Designing a minibinder for a TetR-like C-terminal domain

How do you cover a protein surface where leucines, methionines and aromatic rings lie side by side with asparagines and charged groups? Burying the oily parts releases water, but each polar group that loses its water needs another partner. That was the problem posed by our target, a TetR-like C-terminal domain-containing protein from Clostridiaceae.

The target sequence was: MIPNGSMEFPLKHLVEVYNKNKQYFIVLLGKNGDPAFQEKMKNTYKDLVRPMVQLYESDDYKLECSLEYAMSAIIGVMTYCFTREEQPDIEKTVVLLNGFMNNGVTGLLK

The starting minibinder, 68 residues long, was: SYEGMTPKEKLVVKPNLIFLRVFVKLLKGRLEKMIAKEKGKKALAEQESFKKQLTDLIKIIENEIAKL

Backbone model:
């Protein structure tokens, strides 16, 4: 399984770090979920990405819906992958997320 | 290469790297708080090794972002 774009090298290292430190990953992520951590990640990512998306989308409602869609999907899927009992297939997950974004969010932006 | 990328293509590639950087930096910050409270010598050595691995990973991510 090969990730899309230039993510392959960083994701390979993330998987290696995860495999060496599984017990700490679960603890740091909040074993039963951590809404404050997830909210911070969502808001931080939106703030980083919004200026870039605004260059290509002048409809504020469409922009904000697109950001919410993208962030909720990414955070939800990544949280699921790192908190499940089985080893995550991070490379496949990134391929799926890129496909979702290309067919949904990116397809709406011009 | 960045020169051949459309704005739409950059929108797809760069946000994933930025997200990953945020994720790893937040994990590292939480690990640093755990290390500050750790009293066991063996556990501390494990946590410091993990911290170094996260630091190296952040550098790798930042290098990829710099290419975009």
């Amino acid at each position: 399984m090969i990730p899309n774009g230039s993510m392959e090298f960083p994701l390979k290292h993330l998987v290696e770090v995860y495999n060496k430190n599984k017990q700490y990953f679960i603890v740091l992520l909040g074993k039963n979920g951590d809404p404050a951590f997830q909210e911070k990640m969502k808001n931080t990512y939106k703030d980083l990405v919004r200026p870039m998306v605004q260059l290509y989308e002048s409809d504020d409602y469409k922009l904000e819906c697109s950001l919410e869609y993208a962030m909720s999907a990414i955070i939800g899927v990544m949280t699921y992958c790192f908190t499940r009992e089985e080893q995550p297939d991070i490379e496949k997950t990134v391929v799926l997320l890129n496909g979702f974004m290309n067919n949904g969010v990116t397809g709406l932006l011009k | 290469s960045y020169e051949g990328m459309t704005p739409k293509e950059k929108l797809v590639v760069k946000p994933n790297l930025i997200f990953l950087r945020v994720f790893v930096k937040l994990l590292k910050g939480r690990l640093e708080k755990m290390i500050a409270k750790e009293k066991g010598k063996k556990a501390l050595a494990e946590q410091e090794s993990f911290k170094k691995q996260l630091t190296d990973l952040i550098k790798i991510i930042e290098n990829e972002i710099a290419k975009l």

Every structure here was predicted, and every binding outcome was inferred from those predictions rather than measured.

At the outset, the binder's first helix ran past target Met52, Tyr45, Met41 and Phe37, while its second followed the target from Tyr24 to Phe9. Each step changed the working design, meaning the best one found up to that point.

We began with Pro7Met, in whose presence predicted binding appeared unaffected. Near the start of the first helix, both side chains rested against target Tyr56, so the longer methionine found no additional partner. Contacts elsewhere came and went, and proline stayed.

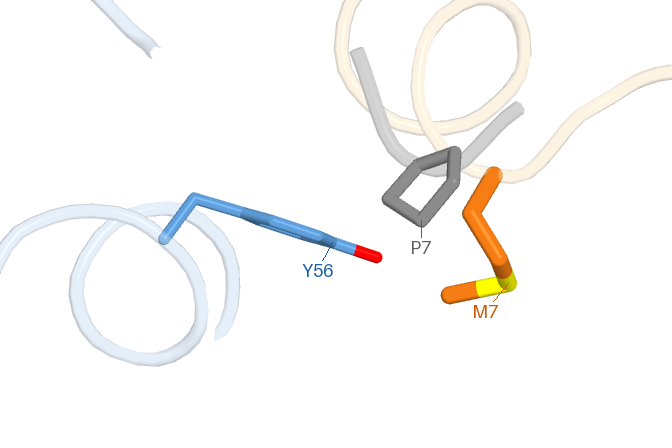
Pro7Met beside target Tyr56, with the old side chain gray, the new one orange and the target's residues blue. Here and below, any dashes link polar atoms that lie close in one sampled model; the text goes by what most predictions agree on, which may be fewer bonds.

When Leu26Ala was applied to the binder, predicted binding went up. This first-helix leucine had touched target Phe37, Lys40 and Met41, and alanine gave up only Lys40. Meanwhile, binder Pro15 reached target Met52 and binder Phe23 reached target Met78. Perhaps the smaller side chain let this particular version of the helix settle more closely. Alanine entered the working design.

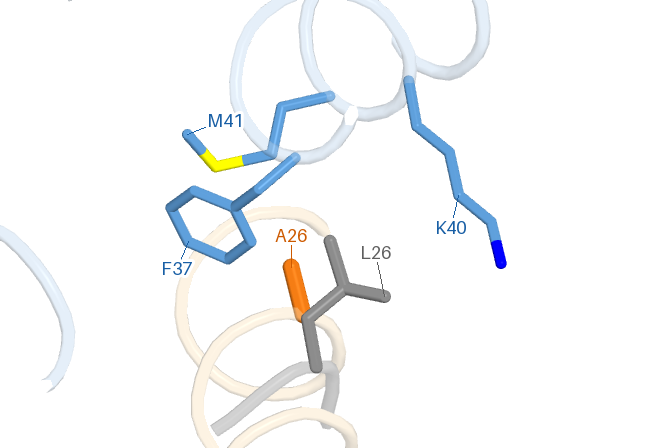
Leu26Ala with target Phe37, Lys40 and Met41.

As I read the predictions, Val22Met/Ile60Met was a loss for binding. Position 22, in the first helix, kept target Thr44 but lost Met41, while position 60, in the second, kept target Phe9 and His13 but lost Pro10. Compact, branched side chains may have fitted better than flexible methionines, though neither change was tried alone. Both were dropped.

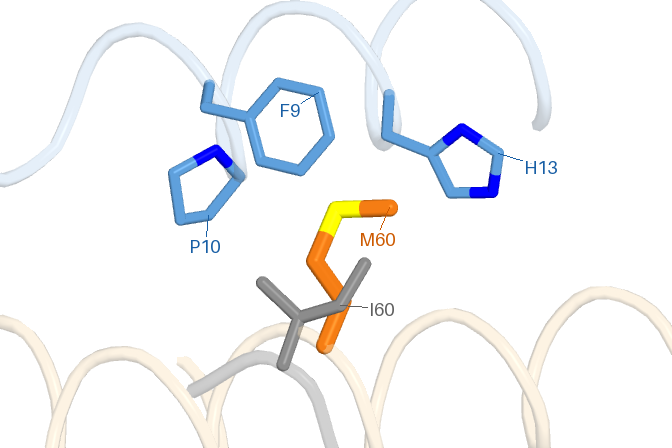
Ile60Met with target Phe9, Pro10 and His13.

For binding to the target, Leu17Gln was predicted to be severely detrimental. The first-helix leucine had lain against target Met7, whereas glutamine found no lasting contact, and the whole binder took up a different pose. I would infer that this nonpolar contact helped to position the binder in a way an amide could not. Leucine stayed.

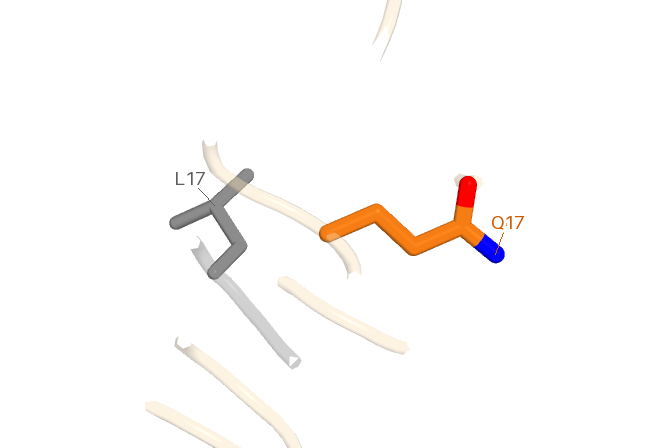
Leu17Gln, with the old binder laid onto the new pose.

The mutant Ala26Leu/Asp56Asn showed diminished binding in the prediction. Leucine regained target Lys40, but binder Phe19 lost target Met78 and binder Val22 lost target Met41. Position 56, in the second helix, had no consistent target partner either way. The result agreed with the earlier preference for alanine, although removing a negative charge could also have mattered. Neither change was kept.

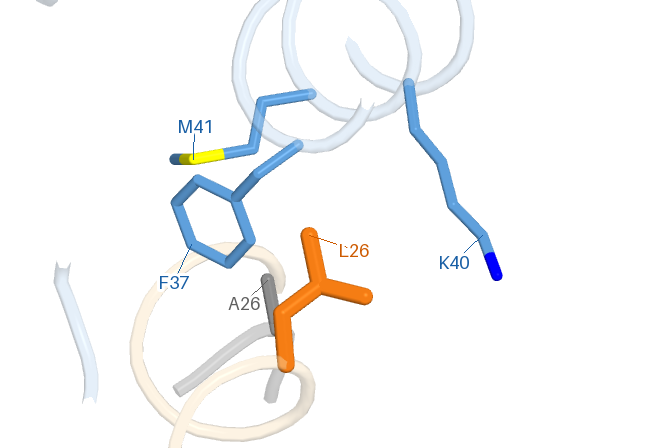
Ala26Leu with target Phe37, Lys40 and Met41.

In the presence of Pro15Leu, modelled binding appeared enhanced. Proline had touched target Val49 and Met52. Leucine touched Val49 and Val53, and its backbone formed a hydrogen bond with target Tyr45. Neighbouring binder residues Leu17, Ile18 and Val22 also gained contacts. Proline lacks the backbone hydrogen that a regular helix uses, so leucine plausibly improved the first helix's shape while supplying more nonpolar surface. It was carried forward.

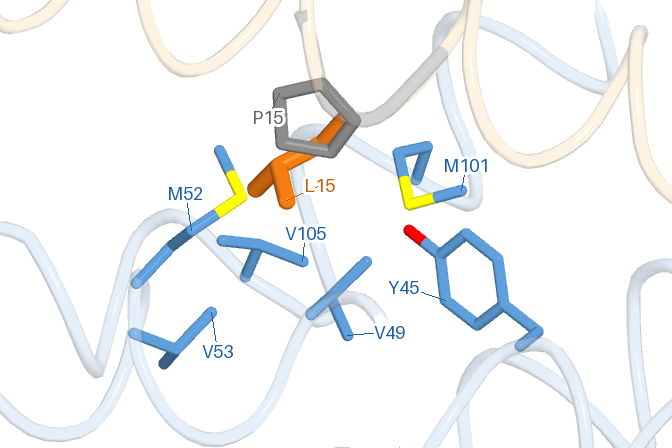
Pro15Leu among target Tyr45, Val49, Met52 and Val53.

When Leu31Arg was applied, computed binding went down. Late in the first helix, leucine had only grazed target Leu28, and arginine merely brushed target Tyr24. Among several shifts elsewhere, binder Arg30 lost its hydrogen bond to the backbone of target Leu28, suggesting that the new charge acted indirectly by disturbing its neighbours. Leucine remained.

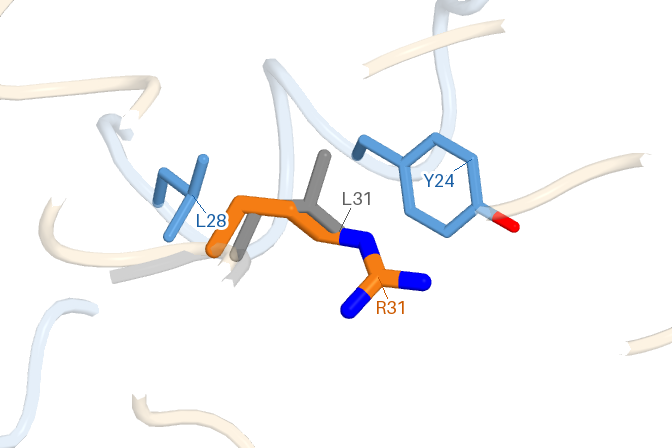
Leu31Arg near target Tyr24 and Leu28.

The way I saw it, Phe19Thr was a non-event for predicted binding. In the middle of the first helix, threonine retained target Tyr45, Met71 and Ile74 and exchanged Met78 for Met101. Binder Asn16 traded its hydrogen bond with target Asn98 for bonds to Asn102 and the Met101 backbone. Such rearrangements may have offset the missing ring. The working design kept phenylalanine.

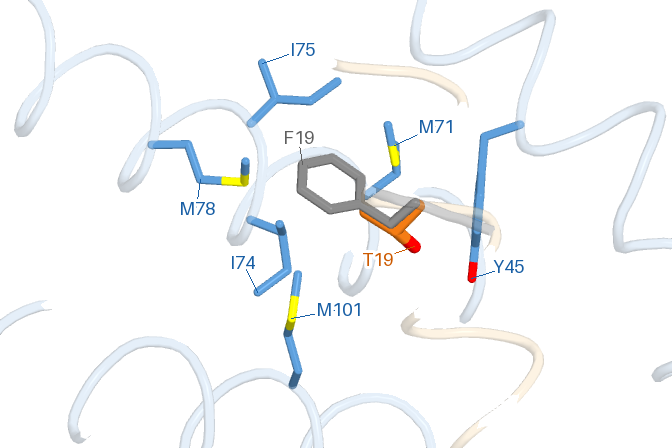
Phe19Thr among target Tyr45, Met71, Ile74, Met78 and Met101.

For predicted binding, Phe50Gln was strongly detrimental. This second-helix ring had spanned target Val17, Asn21, Tyr24, Phe25 and Leu28. Glutamine made a hydrogen bond to Asn21 and still touched Tyr24, but abandoned the rest, and other contacts along the helix disappeared too. The new hydrogen bond apparently could not repay the loss of so much hydrophobic packing. Phenylalanine stayed.

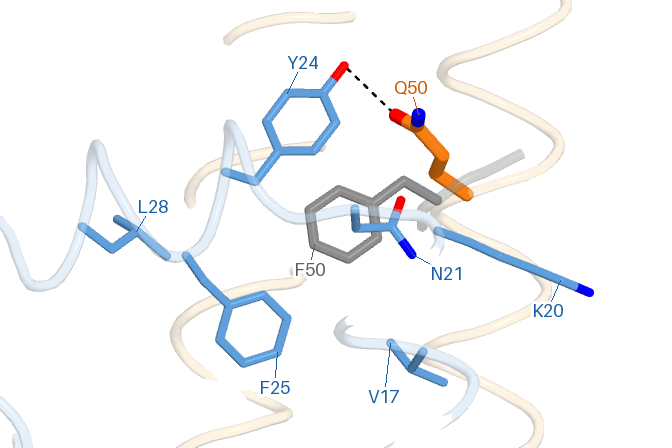
Phe50Gln with target Val17, Asn21, Tyr24, Phe25 and Leu28.

The mutant Leu27Pro/Arg30Lys had diminished predicted binding. Within the first helix, proline lost leucine's contact with target Phe25. Lysine, despite keeping the positive charge, lost arginine's salt bridge to target Asp34 and its hydrogen bond to the Leu28 backbone. Either a strained helix or the missing guanidinium group could have been responsible, and the pair was discarded.

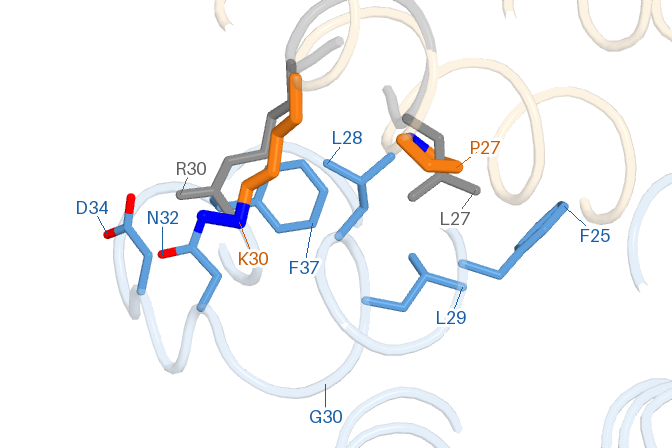
Leu27Pro/Arg30Lys with target Phe25, Leu28, Leu29, Asp34 and Phe37.

With Arg21Leu present, modelled binding appeared unaffected. The first-helix arginine had only skimmed target Leu48, and leucine made no persistent contact at all. Added hydrophobicity presumably had little to offer without a surface to meet it, and arginine was retained.

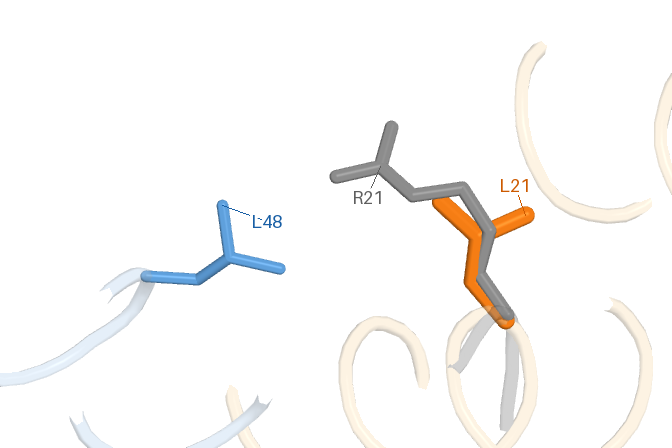
Arg21Leu near target Leu48.

When Asn16Lys/Glu46Leu was applied, predicted binding went up. In the first helix, lysine kept asparagine's contacts with target Met7 and Met101 and its hydrogen bond to Asn98, and added a bond to Asn102. A long carbon chain with a polar tip seemed well suited to that mixed patch. In the second helix, leucine replaced glutamate's hydrogen bond to target Tyr24 with nonpolar contact. The gain belonged to the pair, and both joined the working design.

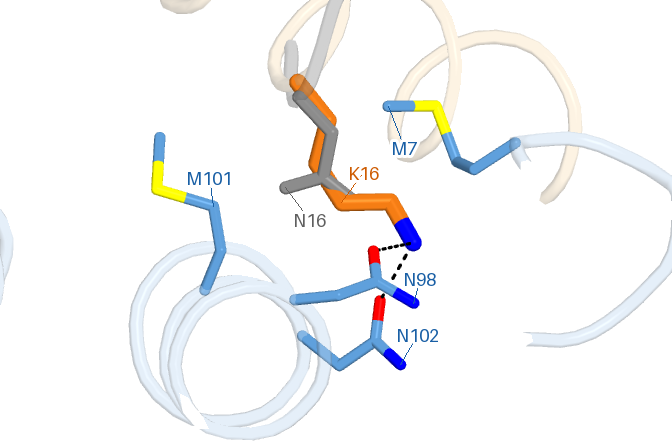
Asn16Lys with target Met7, Asn98, Met101 and Asn102.

To my eye, Lys8Glu was a non-event for computed binding. Early in the first helix, lysine had touched target Leu109 and hydrogen-bonded to its backbone, while glutamate only grazed target Tyr56 and Leu109. Since even a charge reversal was tolerated, that bond probably contributed little. Lysine stayed.

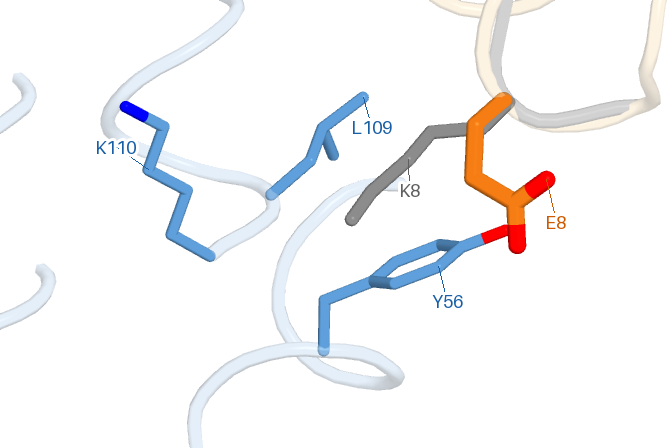
Lys8Glu near target Tyr56, Leu109 and Lys110.

For binding to the target, Phe50Tyr was predicted to be detrimental. Tyrosine kept most of the ring's partners but lost target Phe25, and binder Met34 lost target Leu28. The penalty was milder than with glutamine, and together they suggested a site that preferred a ring without a polar group. The change was dropped.

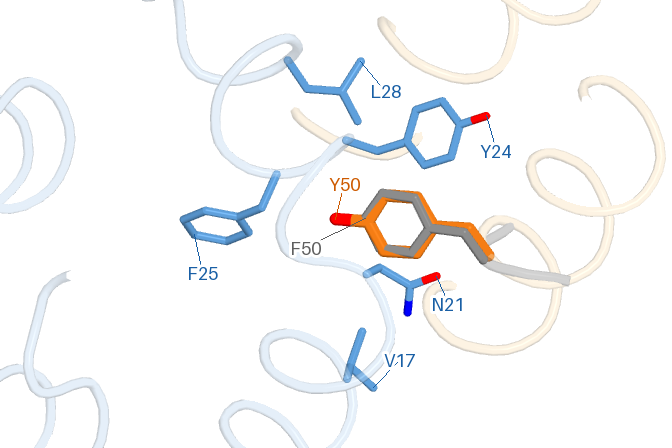
Phe50Tyr with target Val17, Asn21, Tyr24, Phe25 and Leu28.

In the mutant Leu46Met, predicted binding was preserved. Both side chains leaned from the second helix onto target Tyr24, whose ring seemed to accept either nonpolar shape. The working design kept leucine.

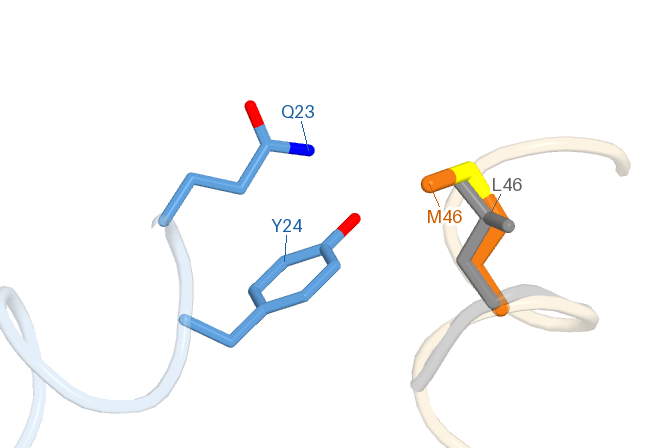
Leu46Met beside target Gln23 and Tyr24.

In the presence of Lys16Asn/Ile18Val, modelled binding appeared diminished. Asparagine kept the hydrogen bond to target Asn98 but lost Asn102. Nearby in the first helix, valine held target Tyr45 and Leu48 while exchanging Met52 for Val49. This fitted the idea that lysine's reach was useful, but the smaller side chain at position 18 could have shared the blame. Neither change was adopted.

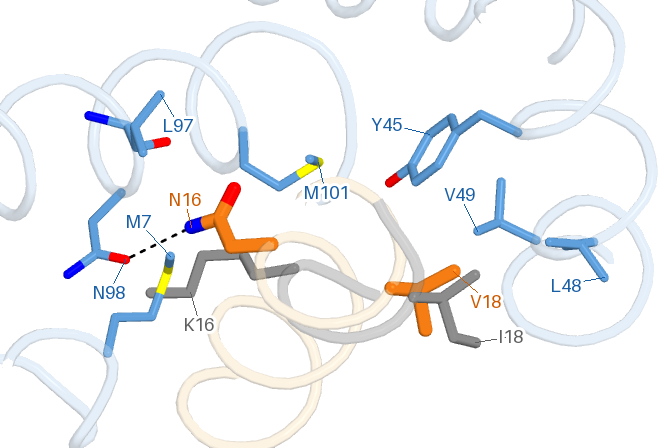
Lys16Asn/Ile18Val with target Met7, Tyr45, Leu48, Val49, Asn98 and Met101.

When Leu15Ile/Leu27Thr was applied, predicted binding stayed flat. Isoleucine lost the backbone hydrogen bond to target Tyr45 but lay against Tyr45, Val49 and Thr106. Threonine only brushed target Phe25, Leu28 and Leu29, where leucine had sat firmly. Both first-helix positions seemed to allow some latitude, although opposing effects might have cancelled. The leucines remained.

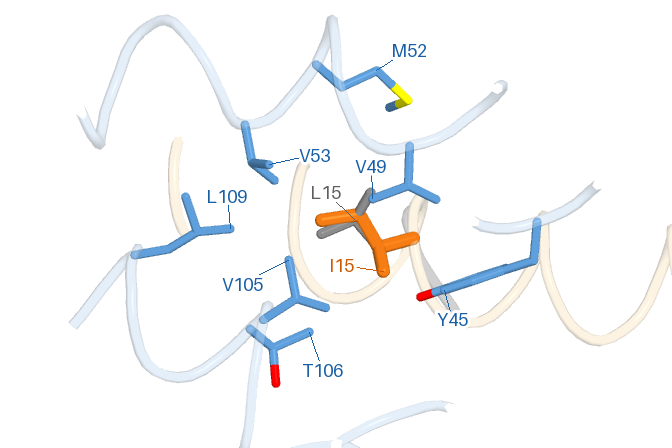
Leu15Ile among target Tyr45, Val49, Met52, Val53, Val105 and Thr106.

On my reading, Leu31Asp was a loss for predicted binding. Aspartate gave up the faint contact with target Leu28, and binder Met34 and Gln47 both lost target Tyr24. Charges of either sign had now fared worse here, so leucine may have supported the binder's own packing near the end of the first helix. It was kept.

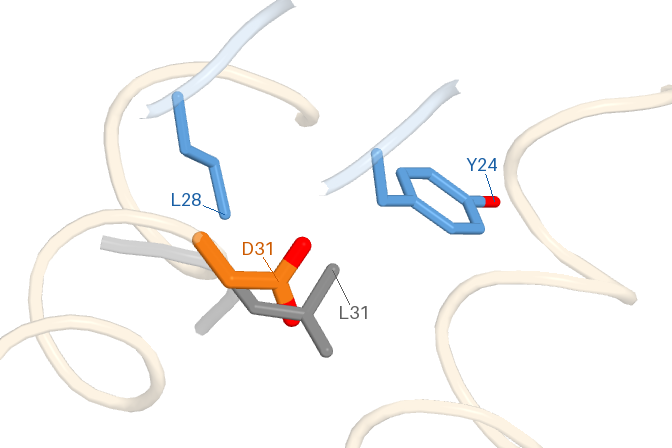
Leu31Asp near target Tyr24 and Leu28.

For computed binding, Ala26Leu on its own was neutral. Leucine again added target Lys40 to Phe37 and Met41, while binder Phe19 gained target Met41 and binder Phe23 gained target Phe37. Alanine's earlier advantage thus seemed to depend on the surrounding sequence, though the contacts did not establish why. Alanine stayed.

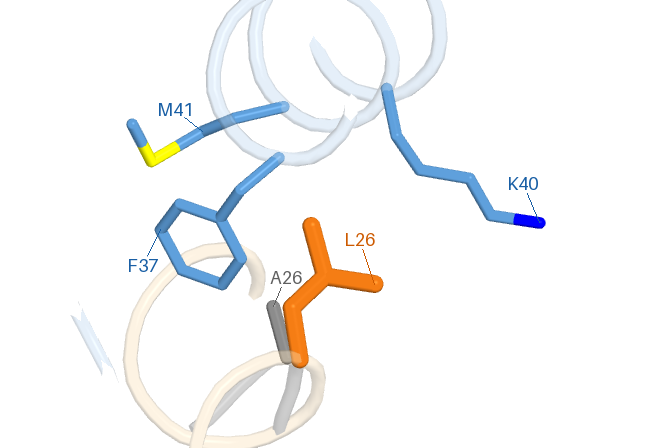
Ala26Leu beside target Phe37, Lys40 and Met41.

The best design overall was Pro15Leu/Asn16Lys/Leu26Ala/Glu46Leu. It was predicted to bind far better than the starting design, and its interface was modelled with confidence.

Its sequence was: SYEGMTPKEKLVVKLKLIFLRVFVKALKGRLEKMIAKEKGKKALALQESFKKQLTDLIKIIENEIAKL

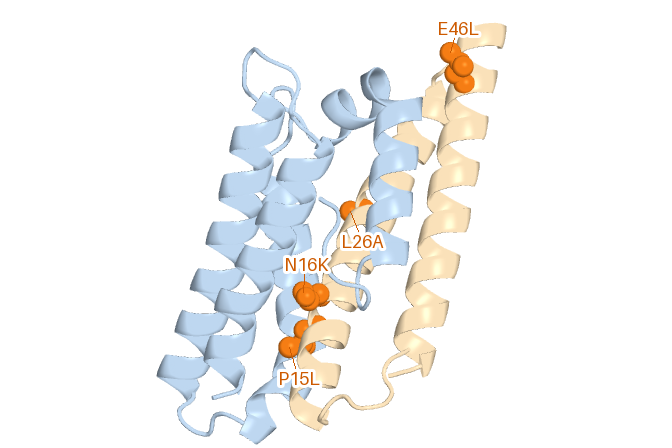
The final complex, with the target pale blue, the binder pale orange and the side chains that differ from the start as orange spheres.

So what did this target want from a binder? Above all, the predictions favored a nonpolar anchor on each helix: binder Leu17 against target Met7 and Pro10, and binder Phe50 among target Val17, Tyr24, Phe25 and Leu28. They also favored an aliphatic side chain over proline at binder position 15, facing target Val49. On the evidence of paired changes, they preferred binder Lys16 reaching target Asn98 and Asn102, leucine or methionine at 46 against target Tyr24, Arg30 at the backbone of target Leu28, and branched residues at 22 and 60. Alanine at 26 did at least as well as leucine, while binder positions 7, 8, 19 and 21 tolerated the substitutions tried.

The predictions argued against polar groups at either anchor and against charge at binder position 31, however marginal its contact looked. More tentatively, they also argued against proline at position 27, within the first helix.